A binder at this site has to reconcile several kinds of chemistry. The target, a Paracoccaceae protein annotated as required for attachment to host cells, presents an acidic helix, arginines on either side of it, and a strand bordered by nonpolar side chains. The binder is an antibody Fv. Structures and outcomes alike come from computation, so nothing said here about binding rests on measurement.

Target: MLLSKGMRVLVADETRAFLLETEGTADAPMLRVLGECRAAPEVEFSDKPGREGDRATGHGTAFEQGDPERVGQERFARDLVAFLGTHAGEARLVLVAPPRMLAALRAVLPEALCDRIVAQLDKTLTGHPLPEVAQVLAAALDPV

Starting design: VH: EVQLVQSGAEVKKPGESLKISCKGSGYDSTLPYIHWVRQAPGQRLEWMGSININTGKPAYNQKFKDRFVFSLDTSVSTAYLQISSLKAEDTAVYYCARGAETRLKYWGQGTTVTVSS VL: DIQMTQSPSSVSASVGDRVTITCSASQGISLFLNWYQQKPGKAPKLLIYHASKLKSGVPSRFSGSGSGTDFTLTISSLQPEDFATYYCQYSYNGLLTFGGGTKLEIK

The predicted pose of the binder on its target:
Amino acid sequence: MLLSKGMRVLVADETRAFLLETEGTADAPMLRVLGECRAAPEVEFSDKPGREGDRATGHGTAFEQGDPERVGQERFARDLVAFLGTHAGEARLVLVAPPRMLAALRAVLPEALCDRIVAQLDKTLTGHPLPEVAQVLAAALDPV
Amino acid sequence: EVQLVQSGAEVKKPGESLKISCKGSGYDSTLPYIHWVRQAPGQRLEWMGSININTGKPAYNQKFKDRFVFSLDTSVSTAYLQISSLKAEDTAVYYCARGAETRLKYWGQGTTVTVSS
Amino acid sequence: DIQMTQSPSSVSASVGDRVTITCSASQGISLFLNWYQQKPGKAPKLLIYHASKLKSGVPSRFSGSGSGTDFTLTISSLQPEDFATYYCQYSYNGLLTFGGGTKLEIK
């Protein structure tokens, strides 16, 4: 599949995501940012000093919890699904994220959004300039 | 619920043409594609291509680009597969299926085509 | 061009057995993998989409897993109605490809 105009590309990692729209041609693909979603920051408190204001959260330590990274990824994945539902319109979707983030997204994606996903890419590209992202996408979706 | 009913079995000679119909009922706006899939006797499923029922734009597997034509008649909710210049190797069951661009959710019952001298 | 390898091509099993079918792609970038069941003389029907999501109405003994190039379909406790041919299917670059199929037979 060649990159075509009007596709939407979600580029995410564990902390942020950009929703991009494809423009230009398959030979000269271009991307523009439609929106950004950031993970909610982890609760900022210490277990001991200065925590007198931390009565509402109740967290004393993290060692009694499961894998906090996985829990945070699952929460962010739900936020991303809501973000896509609000901002992606009815366009064809491409997902680009690290493997664990893709798995978290797949677990929570509703059928209607799944129907629009035409490709996924197991890469972390949130820190890359848009022209490099476009080149990676074009190479991955057009293997020639 | 989406349902697809295909035209009946065909027995043809090499060089002839045929047109298989796939009549849909039910509505699902999230599933705008009709796909065509071929299965020769004892063989695996083979995707032939698709047509977008909203735009009428077909996409073909390169193998099926020359003798196979997808079309629509939206006035009767029907998709068509036309095969010209039939060959013995066109003997197969032909399925239509409704789905998203990347998956096939509802299938017709199949149309058996036999091409023999 | 991406090739799909589905294995085994056939398997004989008894009711109650756990059965695993695998599907491997020569390239795993940009794929969503689906699984279909086809009984003799019938059209295929969709079981699992996007590797691991069960279609509504599919029994929970069916599960799918995998990502990248390697995918599995598992039937945790085989039932009489599960004897059929199973196909994986993926899409890449706007093209759809089916695996070669796995015929699951009663022993």

Numbering is sequential along each chain. Antibody residues carry HC (heavy chain) or LC (light chain), and unprefixed residues belong to the target.

## HC E101Y

In CDR-H3, HC Glu101 forms a salt bridge with Arg92. Replacing it with tyrosine is disfavored by the calculation. The variant cannot be placed confidently on the target, so its contacts are unknown, but the missing negative charge is a plausible cause.

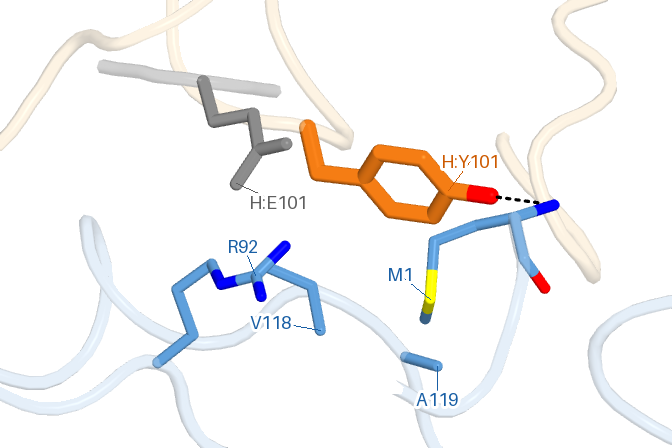
HC E101Y beside target Met1, Arg92, Val118 and Ala119, with the old side chain gray, the new one orange and the target's residues blue. The close-ups each come from a single predicted structure, whose polar contacts are dashed; some don't hold up in repeat predictions, and the text doesn't count them.

## HC E101L

The same partner of Arg92 now becomes leucine. This variant is expected to be a weaker binder, and again no reliable pose emerges. Since neither an aromatic nor an aliphatic side chain can stand in, the carboxylate probably matters.

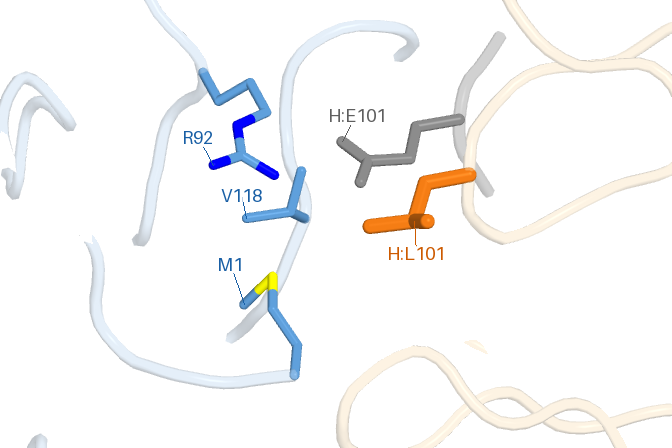
HC E101L with target Met1, Arg92 and Val118.

## LC N93I

LC Asn93, in CDR-L3, rests on Met1 and hydrogen-bonds to the backbone of Leu2. With isoleucine there, the score is essentially unchanged. The new side chain packs on Met1 and Val118, and HC Thr30 reaches Ala112. Added packing may offset the lost hydrogen bond, and the asparagine stays.

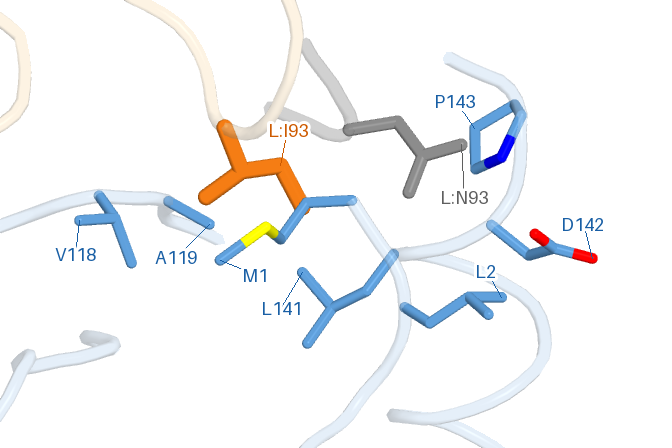
LC N93I with target Met1, Leu2, Val118, Ala119 and Leu141 through Pro143.

## HC K105S

Serine replaces HC Lys105, a CDR-H3 residue that pairs with Glu111 on the acidic helix. The substitution is expected to hurt, and the binding geometry becomes uncertain. Serine has neither the charge nor the reach of lysine, which likely explains the loss.

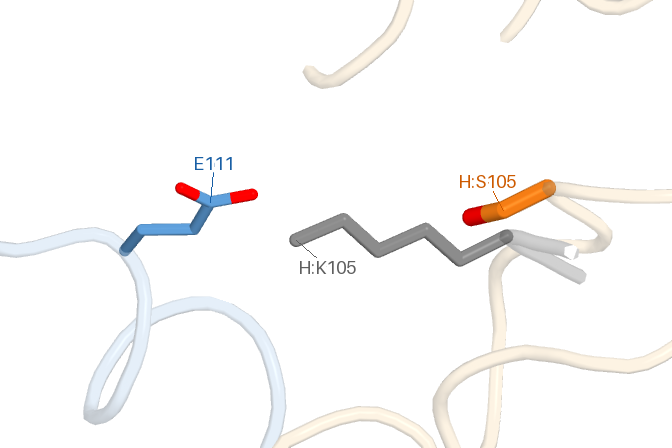
HC K105S with target Glu111.

## LC Y49F

The framework residue LC Tyr49 lies against Glu111 and Cys114, and phenylalanine removes only its hydroxyl. The calculation has no real preference. Both contacts persist, suggesting that the ring does the work. The starting design remains the best design so far.

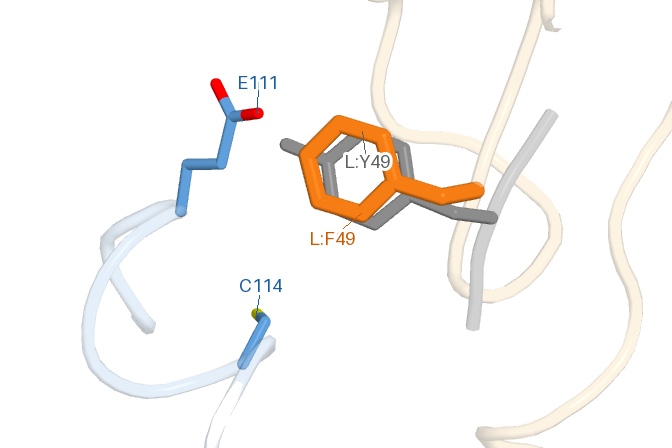
LC Y49F with target Glu111 and Cys114.

## LC G94H

LC Gly94 in CDR-L3 has no consistent contact with the target. Histidine here is inferior by the score, and the complex is too uncertain to read contacts from. The ring may be hard to accommodate in this loop, but that is conjecture.

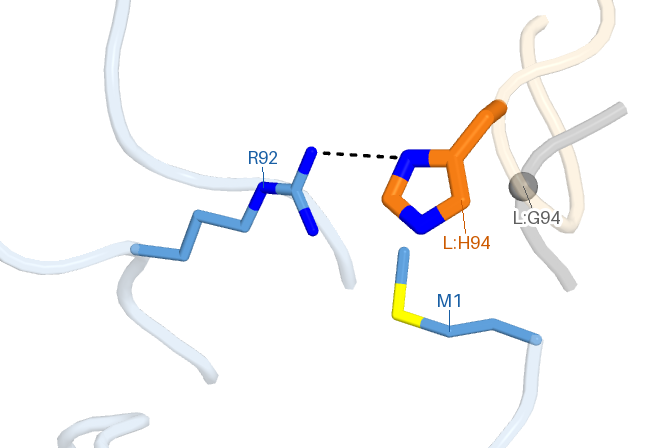
LC G94H with target Met1 and Arg92.

## LC A51T

Threonine takes the place of LC Ala51, a CDR-L2 residue that makes no steady target contact. The modelled interface improves, and this becomes the best design so far. The threonine makes no steady contact either, so the contacts do not explain the gain. An effect on the loop's shape is one possibility.

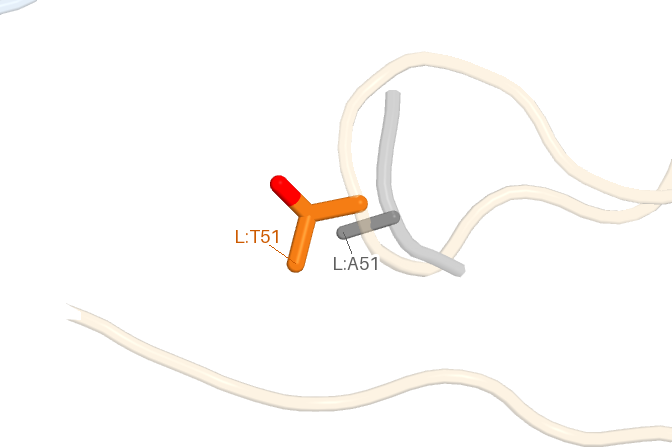
LC A51T, with no target residue near enough to draw.

## LC F32I

In CDR-L1, LC Phe32 covers Ile117, Val118, Ala119 and Gln120, where the target runs into its strand. Isoleucine is strongly favored by the calculation and is carried forward with LC Thr51. It gives up Ile117 while keeping the other contacts. A compact, branched side chain probably fits this surface better than a broad ring, even though it touches less of it.

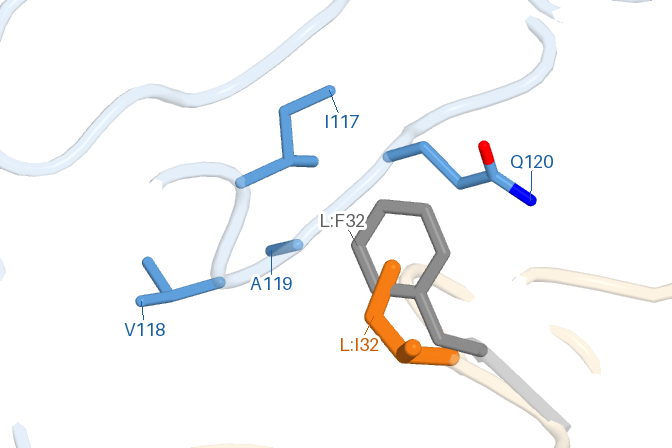
LC F32I with target Ile117, Val118, Ala119 and Gln120.

## HC K105W

HC Lys105, still paired with Glu111, is changed to tryptophan. Relative to the best design so far, the modelled interface deteriorates. The indole packs on Glu111 and Asp115 and hydrogen-bonds to the latter. HC Arg103 gains a bond to the Cys114 backbone but also lets go of Glu111, leaving that carboxylate without either of its salt bridges. Together with the serine result, this points to a need for positive charge at HC 105.

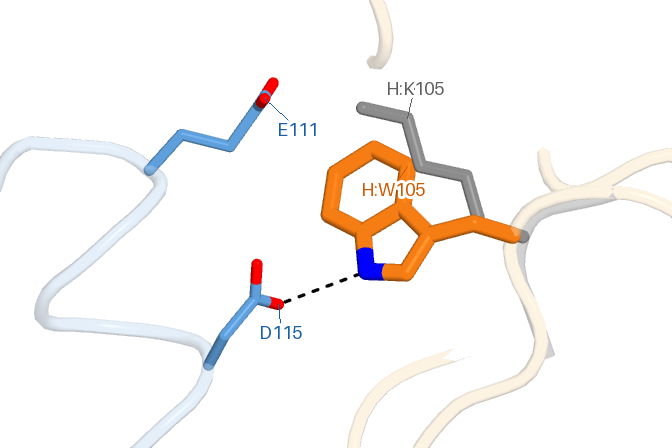
HC K105W with target Glu111 and Asp115.

## LC T51I

In the best design so far, LC Thr51 just grazes Arg106 and Gln120. Isoleucine is expected to make little difference. It packs on Arg106, as does LC His50, but the histidine loses its hydrogen bond to the Cys114 backbone. These changes may cancel, and threonine is retained.

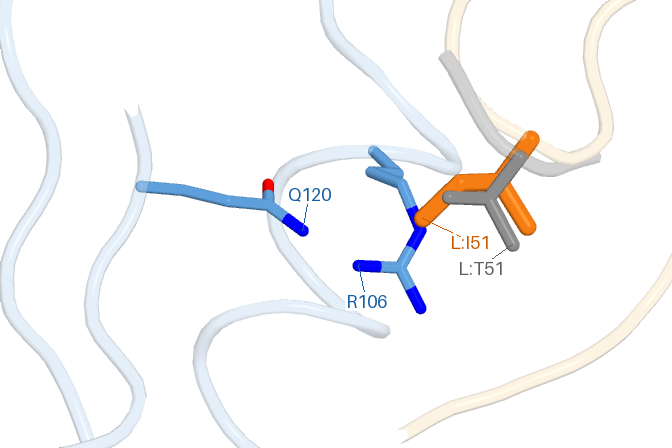
LC T51I with target Arg106 and Gln120.

## HC T102F

Phenylalanine is substituted for HC Thr102, which sits on Val118 between charged residues of CDR-H3. The result is expected to be a weaker binder. The ring still meets Val118, but the pose shifts. The backbone-to-backbone hydrogen bond between LC Ser30 and Gln120 gives way to a different bond, and LC His50 loses its bond to Cys114. The extra bulk seems to be accommodated only by moving the antibody.

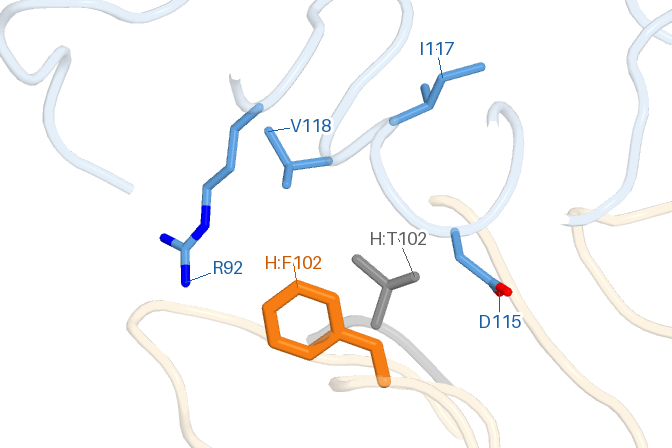
HC T102F with target Arg92, Asp115, Ile117 and Val118.

## LC S30A

LC Ser30 in CDR-L1 hydrogen-bonds through its backbone to the backbone of Gln120. Trimming it to alanine is superior by the score, giving a new best design so far. In place of that bond, LC Ala30 packs on Leu121, Ala140 and Leu141, while LC Ile29 leaves Ala140. LC His50 gains a hydrogen bond to Gln120, and LC Thr51 settles on Arg106. A methyl group plausibly suits this nonpolar patch better than a hydroxyl that would have to shed water.

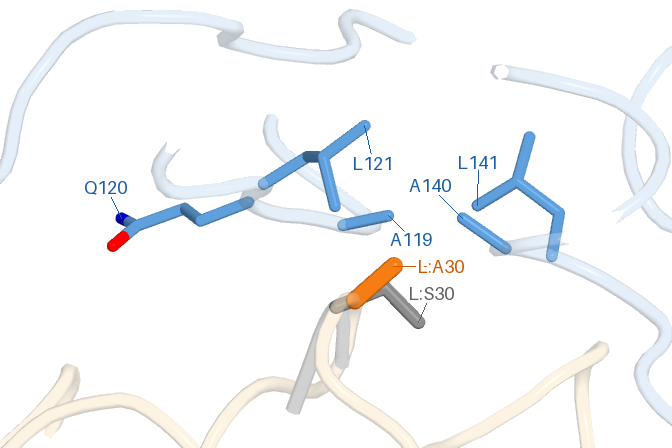
LC S30A with target Ala119, Gln120, Leu121, Ala140 and Leu141.

## LC S52R

Arginine replaces LC Ser52, which lightly brushes Arg106 from CDR-L2. The calculation strongly disfavors this variant. The arginine only skims Ala103, while LC Ala30 loses Ala140 and Leu141 and LC His50 loses its bond to Gln120. A long cation next to Arg106 may be repelled, with no salt bridge to compensate.

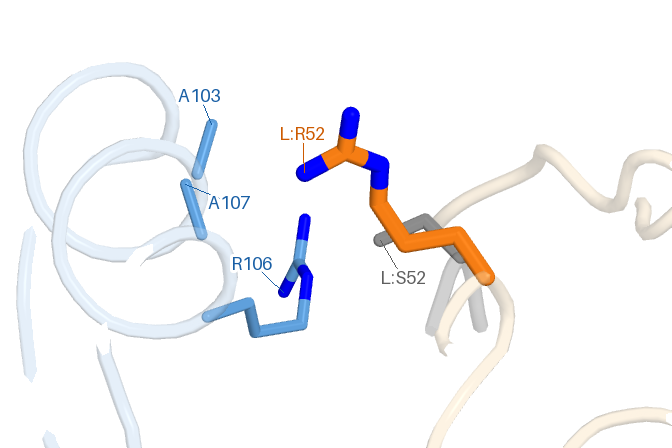
LC S52R with target Ala103, Arg106 and Ala107.

## LC T51W

LC Thr51, now packed on Arg106, becomes tryptophan. This is expected to hurt. The indole reaches both Arg106 and Gln120, but LC Ile32 loses Gln120, and LC Ala30 loses Ala140 and Leu141. Since threonine and isoleucine are both accepted here, the likely trouble is size, with the large ring crowding CDR-L1 away from the strand.

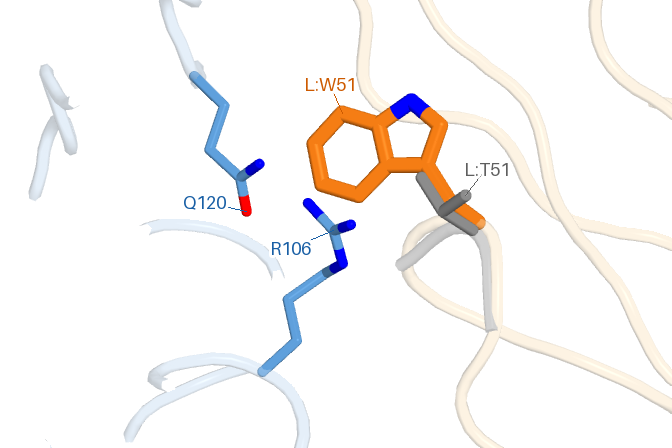
LC T51W with target Arg106 and Gln120.

## LC G94I

By now LC Gly94 makes a glancing contact with Leu2. Changing it to isoleucine leaves the score about level, so the glycine stays. The isoleucine packs on Met1 and LC Asn93 bonds to the Met1 backbone, while LC Ala30 again loses Ala140 and Leu141. Glycine is evidently not essential, and the earlier result may be particular to histidine or to the design it was tried in.

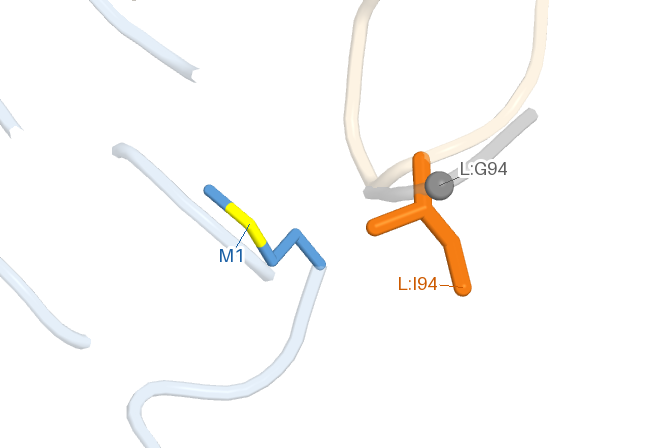
LC G94I with target Met1.

## HC R103Y

HC Arg103 in CDR-H3 packs on Glu111 and forms salt bridges with both Glu111 and Asp115. With tyrosine, predicted binding is about the same, and the substitution is not kept. The tyrosine packs and hydrogen-bonds at Asp115, which HC Thr30 also engages. HC Glu101 gains Val118, and LC Ala30 loses Ala140 and Leu141. The new contacts may make up for the lost charge, particularly as HC Lys105 is still there to pair with Glu111.

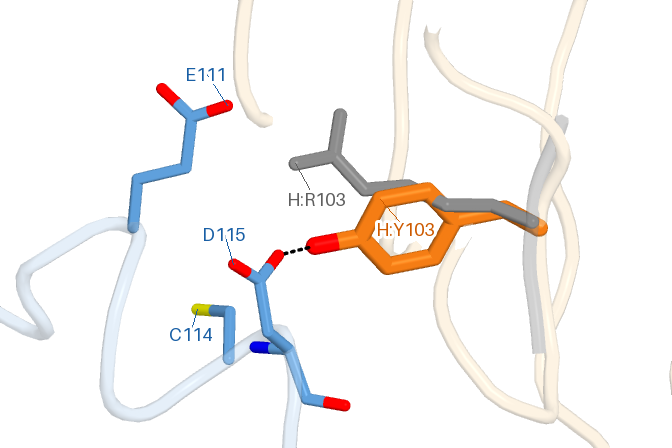
HC R103Y with target Glu111, Cys114 and Asp115.

## What the predictions favor

The best design overall carries LC A51T, LC F32I and LC S30A, with the heavy chain unchanged. Its modelled interface is confident, and it is far superior to the start by the score.

Final design: VH: EVQLVQSGAEVKKPGESLKISCKGSGYDSTLPYIHWVRQAPGQRLEWMGSININTGKPAYNQKFKDRFVFSLDTSVSTAYLQISSLKAEDTAVYYCARGAETRLKYWGQGTTVTVSS VL: DIQMTQSPSSVSASVGDRVTITCSASQGIALILNWYQQKPGKAPKLLIYHTSKLKSGVPSRFSGSGSGTDFTLTISSLQPEDFATYYCQYSYNGLLTFGGGTKLEIK

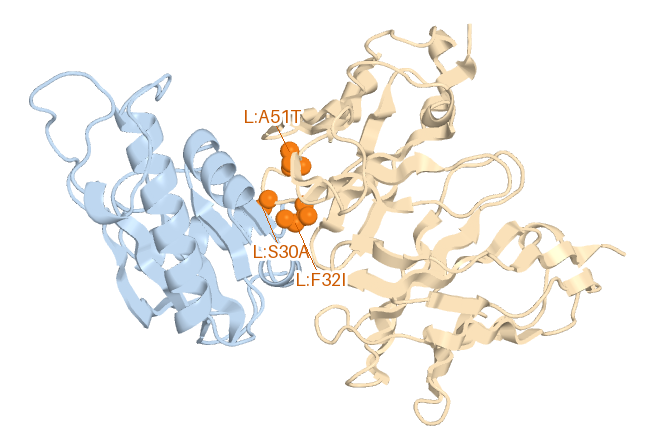
The final complex, with the target pale blue, the binder pale orange and the side chains that differ from the start as orange spheres.

On the CDR-H3 side, the predictions favor complementary charges: an acid at HC 101 for Arg92 and a lysine at HC 105 for Glu111. HC 103 is more forgiving, accepting either arginine or a tyrosine that hydrogen-bonds to Asp115. HC 102 does better with a small side chain over Val118.

Along the strand and its nonpolar border, the predictions favor compact hydrophobic side chains, with isoleucine at LC 32 against Val118 through Gln120 and alanine at LC 30 against Leu121, Ala140 and Leu141. Near Cys114, either tyrosine or phenylalanine serves at LC 49. LC His50 and LC Lys53 supply hydrogen bonds to the target's backbone, though neither is varied here. LC 51 suits a modest, branched residue, and LC 93 and LC 94 each tolerate isoleucine without gain.

The changes to avoid are removing the charge at HC 101 or HC 105, placing large rings at HC 102 or LC 51, putting histidine at LC 94, and above all bringing an arginine to LC 52, beside the target's own Arg106.